Substitutions in a nanobody against a DinB-like protein

The target was a DinB-like domain-containing protein from Staphylococcaceae.

Target sequence: MIREQFQASYNLLKKHIKDIDEEKATLQPAIANNNIKWQLGHLILLNDFLVFETINGQKVLEQSAAKYFLWGTSPINFDGNEPSFDELKVLLNEQLDRIFNSLEKQLEKDRNEPIVLKDVDIVMNNFNESIHFAIIHTNRHFGQIVLLKSMISELD

Starting nanobody (VHH), numbered sequentially along the chain: QVQLVESGGGMVQPGGSLRLSCAASGFTFSLALMHWVRRAPGKGPEWVSTIFDFFRVIYYADSVKGRFTISRDNAKNTLYLQMNSLKPEDTALYYCAKTDVTFDTDGNAPTYWGQGTQVTVSS

Predicted structure:
């Protein structure tokens, strides 16, 4: 079931972002704390952490993550050197392929260190737990992206 | 209780070097997003460098690239900043900082700060 959940989640996400250009992705509604571009970069980064415990193979995000997309960052840090929104869409598709190529092997592995998330009262000691949590994480940020998309469409 | 204690600041001539240390306690150090942030006189904070072991991520502000090196010793719960080729514009109060890893925030995770250590670069 987990494979179908990833496929459905990423299909819905891709459907909603395919028509969003750089200008719209960087609009930040007054009541929001970020924008669609930040949400997508953050989502991609955290899913690599949850599924692989590393961001190998996403060299652009490895070099940019701390400034642009990690916890405690926001779009105010964007300076034109971060990945473009089109590049993030490509990274999202490549990430899904990497997840599917490794999923069954990863589900059987322990993490080197547990993930402790005090804000949601969760401890995850293995990749089975953190991969299943990645579905929750993906859909949380998908919901935020859909809401942001609706907010910026009111500006047309 | 999160505690961050900086040391190693002081006065140095232009071109000199200093090594800052930050002793950390009250959290799992190896899992933390750790930063050096500086505040020059009359200026707002500038994020100088960030290290996060799990992602093997190291970030430097353009103003310090090639001159500063961030590192951490997880066995000693200590963060370091090696500062070489120091310039007068590097004069600032340098803070050790920690950002929480969270999933339930709208991207705004809390940041905890030390008290800072002064670095003064002058002839």
């Amino acid at each position: 079931m987990i494979r179908e959940q990833f496929q459905a989640s990423y299909n819905l996400l891709k459907k909603h972002i395919k028509d969003i250009d750089e200008e719209k992705a960087t609009l930040q509604p007054a009541i929001a704390n970020n924008n669609i571009k930040w949400q997508l970069g953050h989502l991609i980064l955290l899913n690599d952490f949850l599924v692989f415990e590393t961001i190998n193979g996403q060299k652009v995000l490895e070099q940019s993550a701390a400034k642009y997309f990690l916890w405690g960052t926001s779009p105010i840090n964007f300076d034109g050197n971060e990945p473009s929104f089109d590049e993030l869409k490509v990274l999202l598709n490549e990430q899904l392929d990497r997840i599917f190529n490794s999923l069954e092997k990863q589900l059987e592995k322990d993490r080197n260190e547990p993930i402790v998330l005090k804000d949601v009262d969760i401890v995850m000691n293995n990749f089975n737990e953190s991969i299943h949590f990645a579905i929750i994480h993906t859909n949380r940020h998908f919901g935020q992206i859909v809401l942001l998309k609706s907010m910026i469409s009111e500006l047309d | 209780q999160v505690q961050l204690v900086e040391s190693g600041g002081g006065m140095v001539q232009p071109g000199g070097s200093l090594r800052l240390s930050c002793a950390a306690s009250g959290f799992t150090f190896s899992l933390a997003l750790m930063h050096w942030v500086r505040r020059a006189p009359g200026k707002g904070p500038e994020w100088v460098s960030t290290i996060f072991d799990f992602f093997r991520v190291i970030y430097y502000a353009d103003s310090v690239k090639g001159r500063f090196t961030i590192s951490r010793d997880n066995a000693k719960n200590t963060l370091y900043l090696q500062m070489n080729s120091l310039k007068p514009e590097d004069t600032a109060l340098y803070y050790c900082a920690k950002t929480d890893v969270t999933f339930d925030t709208d991207g705004n995770a809390p940041t905890y700060w030390g008290q800072g250590t002064q670095v003064t670069v002058s002839s």

All structures and binding outcomes here were predicted by computer, and none was measured.

1. L31D placed an acid in the binder's CDR1, where leucine had rested against target E113. The substitution was predicted to be tolerated, and the starting design remained the baseline. The binder shifted, forming salt bridges from D31 to target K118 and from R56 to target E113, while its S30, F54 and F55 each gave up a contact. These gains and losses may have cancelled out.

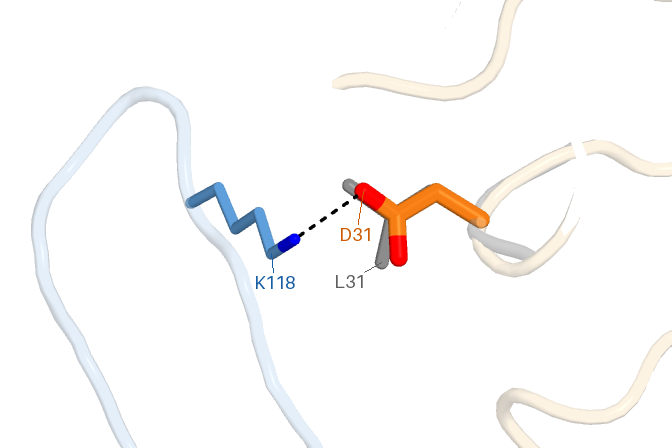
L31D near target K118, with the old binder laid onto the new pose and the old side chain in gray, the new one in orange and the target in blue. Throughout, dashed lines are the polar contacts of just the one model drawn; the description keeps to bonds found in a majority of the models.

2. D100M replaced a CDR3 aspartate that only grazed target W71. The variant came out behind in the prediction and was dropped. It could not be placed reliably on the target, and the faint original contact did not explain the loss. The aspartate may have helped shape the loop.

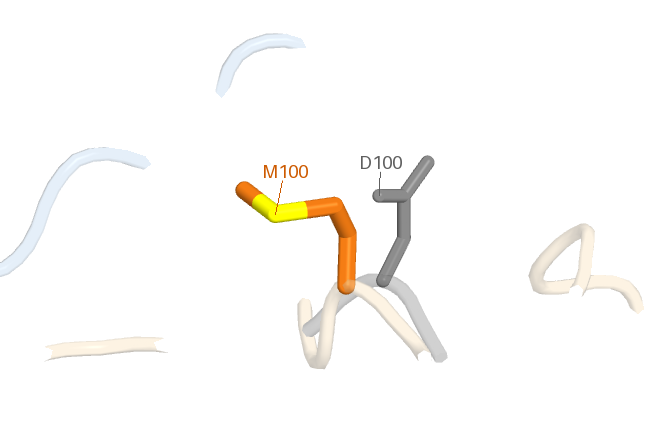
D100M laid onto the baseline pose, with no target residue close enough to draw.

3. V57L lengthened a CDR2 side chain that lay against A66, in a target helix. This was predicted to be advantageous, and the variant became the baseline. L57 now touched target A65, although hydrogen bonds from binder S30 to target E113 and from the binder's F103 backbone to target R140 disappeared. Leucine's longer reach probably suited this helical surface.

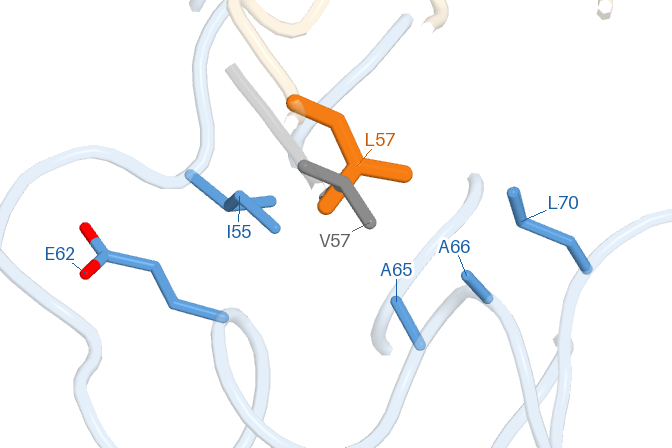
V57L among target I55, E62, A65, A66 and L70.

4. D104S removed a charge from a CDR3 residue whose backbone hydrogen-bonded to target D119. The variant came out level in the prediction and was not kept. S104 retained that bond and added a side-chain bond to D119 and a backbone bond to target R140, while binder D106 reached target W38 and G72. Extra hydrogen bonds can bring little, perhaps because they replace bonds to water.

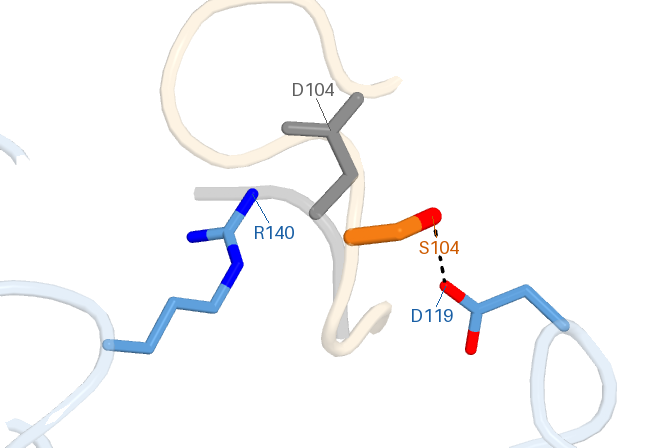
D104S beside target D119 and R140.

5. F103K put lysine in place of a CDR3 phenylalanine that nestled among target V120, F133, I136, H137 and R140, with its backbone bonded to target D119. The change was predicted to be severely damaging and was discarded. No dependable pose emerged. A positive charge was probably a poor match for a largely nonpolar pocket bordered by arginine.

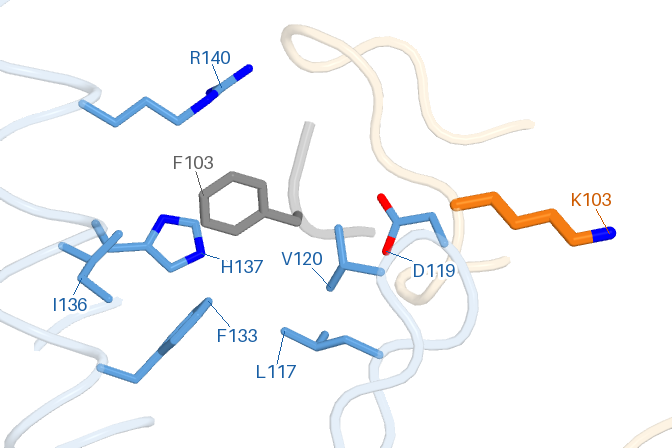
F103K laid onto the baseline pose, with target residues including V120, F133, I136, H137 and R140.

6. D106H changed a CDR3 aspartate that hydrogen-bonded to target N33 through its side chain and to target N34 through its backbone. Histidine was predicted to be tolerated, leaving the baseline unchanged. H106 made a backbone bond to N33, suggesting that this target loop did not require an acidic partner.

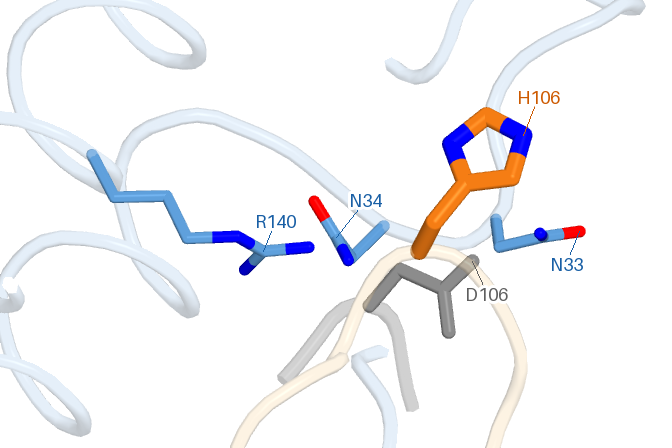
D106H with target N33, N34 and R140.

7. V101A trimmed a CDR3 valine that leaned on target W71. The variant fell behind in the prediction and was set aside. Its placement was too uncertain to assign contacts, but alanine probably offered too little nonpolar surface to the broad tryptophan ring.

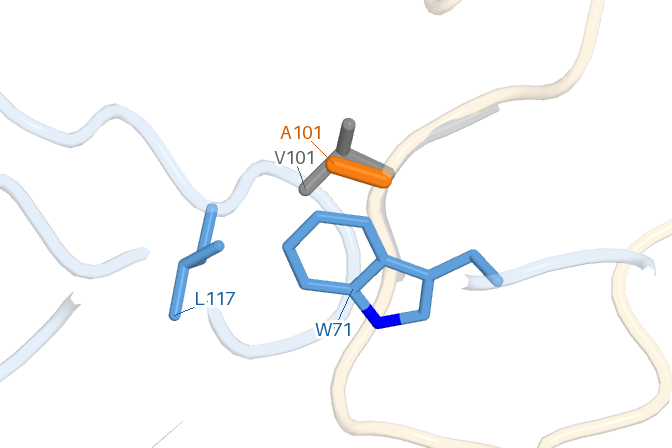
V101A next to target W71 and L117.

8. F103Y added a hydroxyl to the binder ring seated among target V120, F133, I136, H137 and R140. The prediction was essentially unchanged, so phenylalanine stayed. Y103 still met target V120, F133 and R140 and kept the backbone bond to D119, but lost I136 and H137; binder L57 also left target A65. Unlike lysine, tyrosine preserved the aromatic ring, which appeared to be the important feature.

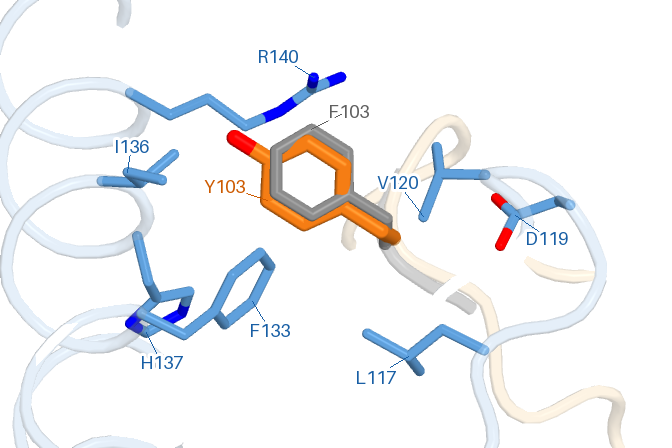
F103Y amid target residues including D119, V120, F133 and R140.

9. Y59L exchanged a CDR2 tyrosine lying against target A66 and K67 for a smaller, aliphatic residue. It was predicted to be damaging and was not carried forward. The model gave no trustworthy pose. A flat ring may have covered the alanine and the lysine's hydrocarbon stem better than leucine could.

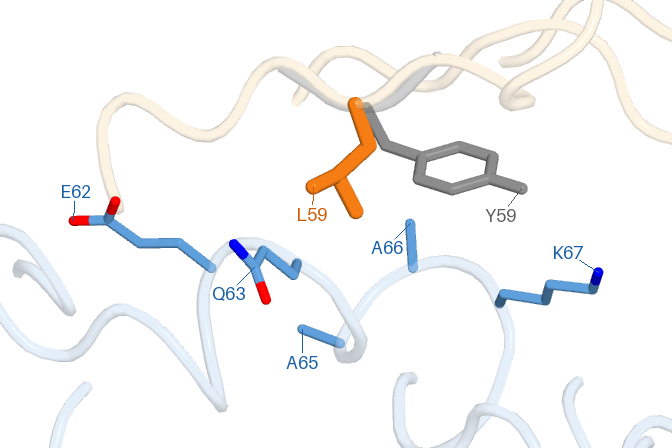
Y59L laid onto the baseline pose, with target E62, Q63, A65, A66 and K67.

10. D100F introduced an aromatic ring where the binder's aspartate made only glancing contact with target W71. This variant came out behind in the prediction, and D100 was retained. As with methionine, the binding geometry was unresolved. Together, the two results suggested that CDR3 accommodated a small polar residue here better than a bulky hydrophobic one.

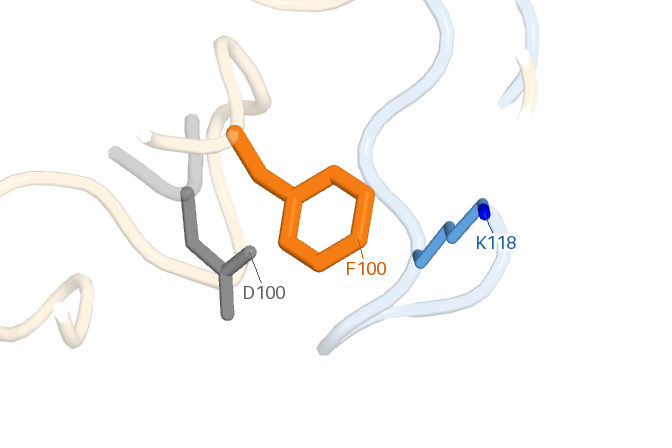
D100F laid onto the baseline pose, near target K118.

11. T102D altered a CDR3 threonine that touched target D119 and made a backbone hydrogen bond to target W71. It was predicted to be tolerated, and the baseline stood. D102 kept only the backbone bond. Binder F103 traded target D119 and V120 for L46 and F49, while binder F55 gained target D48 and binder L57 lost target A65. The backbone seemed to matter more than the side chain at position 102.

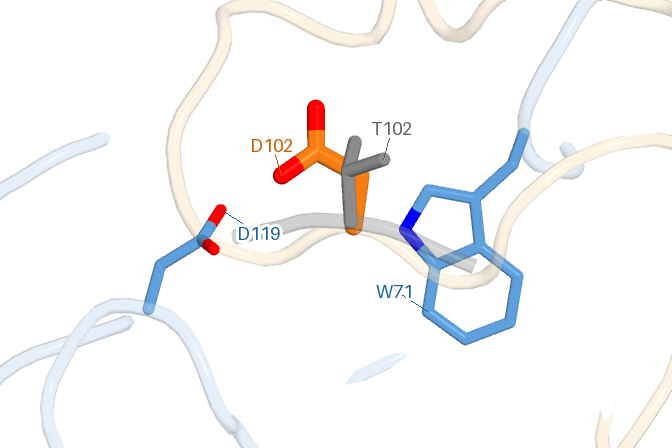
T102D with target W71 and D119.

12. L31G removed the CDR1 side chain, which in the current baseline rested on target V116. The variant came out ahead in the prediction, making L31G/V57L the baseline. G31 had no persistent target contact. The binder's F103 backbone regained its bond to target R140, while binder F54, L57 and T102 lost packing against target F49, A65 and D119, respectively. These contacts did not readily explain the gain; glycine may have let CDR1 settle in a way that neither leucine nor aspartate allowed.

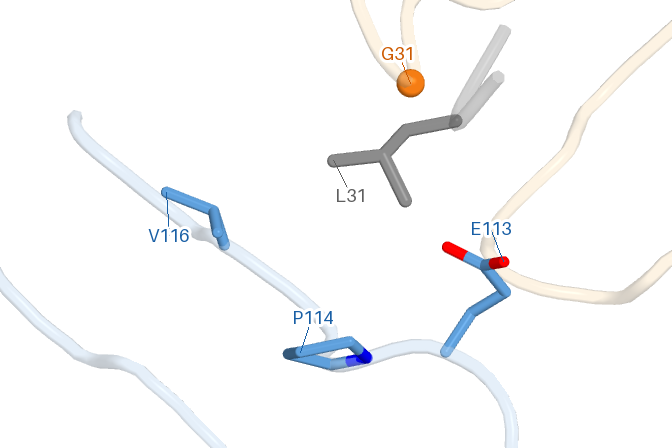
L31G near target E113, P114 and V116.

13. T102G stripped the side chain from the binder threonine, which by now hydrogen-bonded to target D119 as well as holding target W71 through its backbone. The substitution was predicted to be advantageous and joined the baseline. G102 preserved the bond to W71. Binder R56 gained a backbone bond to target Q63, and binder K98 formed a salt bridge with target D119, although binder D100 also drew near that like charge and binder T99 left W71. Glycine may have permitted a loop shape less accessible to threonine or aspartate.

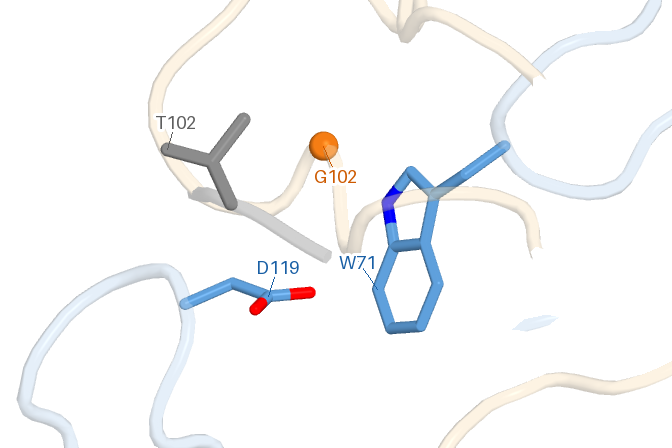
T102G beside target W71 and D119.

14. L57V restored the original CDR2 valine where leucine now spanned target F49, Q63 and A66. The reversal came out behind in the prediction, so leucine was kept. V57 reached only F49, and contacts also rearranged around binder F55, V101 and F103. Testing the exchange in both directions strengthened the inference that side-chain length mattered here.

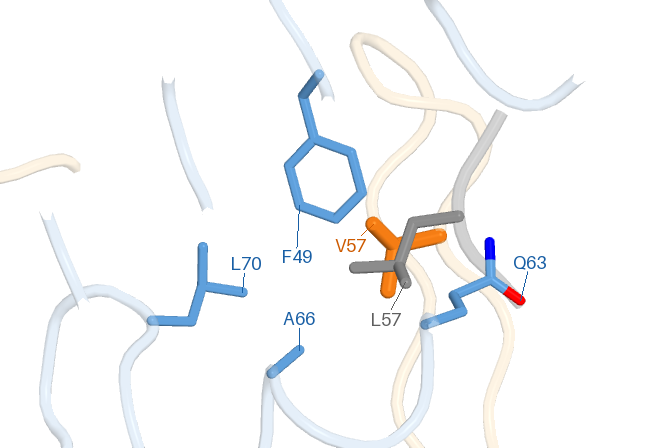
L57V among target F49, Q63, A66 and L70.

15. F103I put a branched aliphatic residue in place of the binder phenylalanine, which now contacted target W71, I122, F133 and H137 and bonded to R140 through its backbone. It was predicted to be damaging and was dropped. I103 touched only target V120, and binder G102 lost its bond to target W71. New polar links from binder D104 to target R140 and H141 apparently could not compensate. Hydrophobicity without a ring seemed insufficient for this pocket.

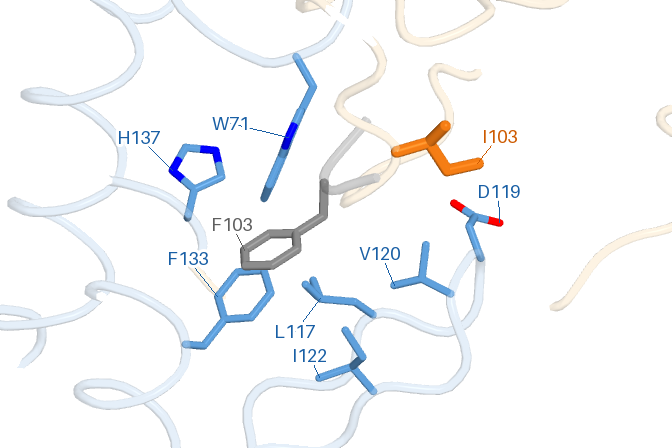
F103I with target residues including W71, V120, I122, F133 and H137.

16. L33Y enlarged a CDR1 residue that sat against target L70. The variant came out far behind in the prediction and was rejected. Y33 met target W71 and G72 in a shifted pose. Binder framework residues W47 and D62 picked up target K67, while binder T28 lost target K118 and binder F54 lost target I115 and V116. The larger ring probably did not fit leucine's space and displaced the binder.

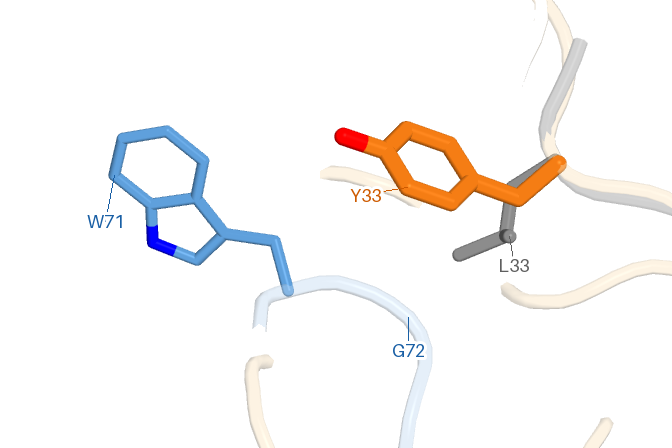
L33Y near target W71 and G72, with the old binder laid onto the new pose.

The best design overall was L31G/V57L/T102G. It came out far ahead of the start in the prediction, with moderate confidence in its modelled interface.

Final sequence: QVQLVESGGGMVQPGGSLRLSCAASGFTFSGALMHWVRRAPGKGPEWVSTIFDFFRLIYYADSVKGRFTISRDNAKNTLYLQMNSLKPEDTALYYCAKTDVGFDTDGNAPTYWGQGTQVTVSS

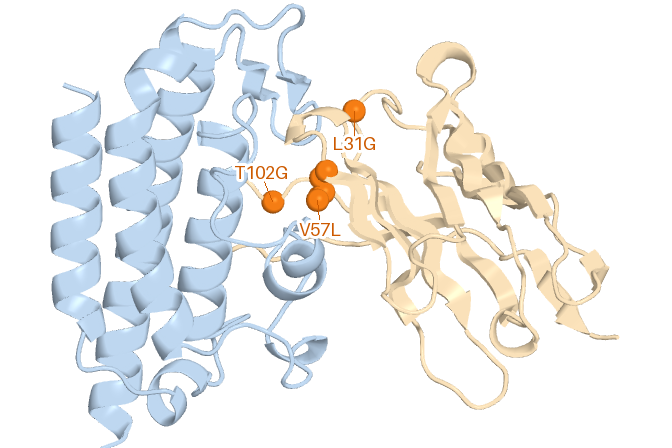
The whole final complex, with the target in pale blue, the binder in pale orange and the L31G/V57L/T102G substitutions marked by orange spheres.

Against this target, the predictions favored nonpolar coverage of W71 and the neighbouring helices, supported by backbone hydrogen bonds from CDR3. Binder position 103 called for an aromatic ring, phenylalanine or tyrosine, against target F133, and position 101 did better with valine than alanine against target W71. In CDR2, leucine at 57 and tyrosine at 59 suited the target helix around A66. Binder F52, F54 and F55 supplied further hydrophobic contacts, though they were never varied. Glycine was preferred at binder positions 31 and 102, possibly for its backbone freedom, while 104 and 106 accepted other polar residues.

The predictions disfavored lysine or isoleucine at binder position 103, bulky hydrophobic residues at 100, tyrosine in place of leucine at 33, and the smaller side chains tried at 57, 59 and 101.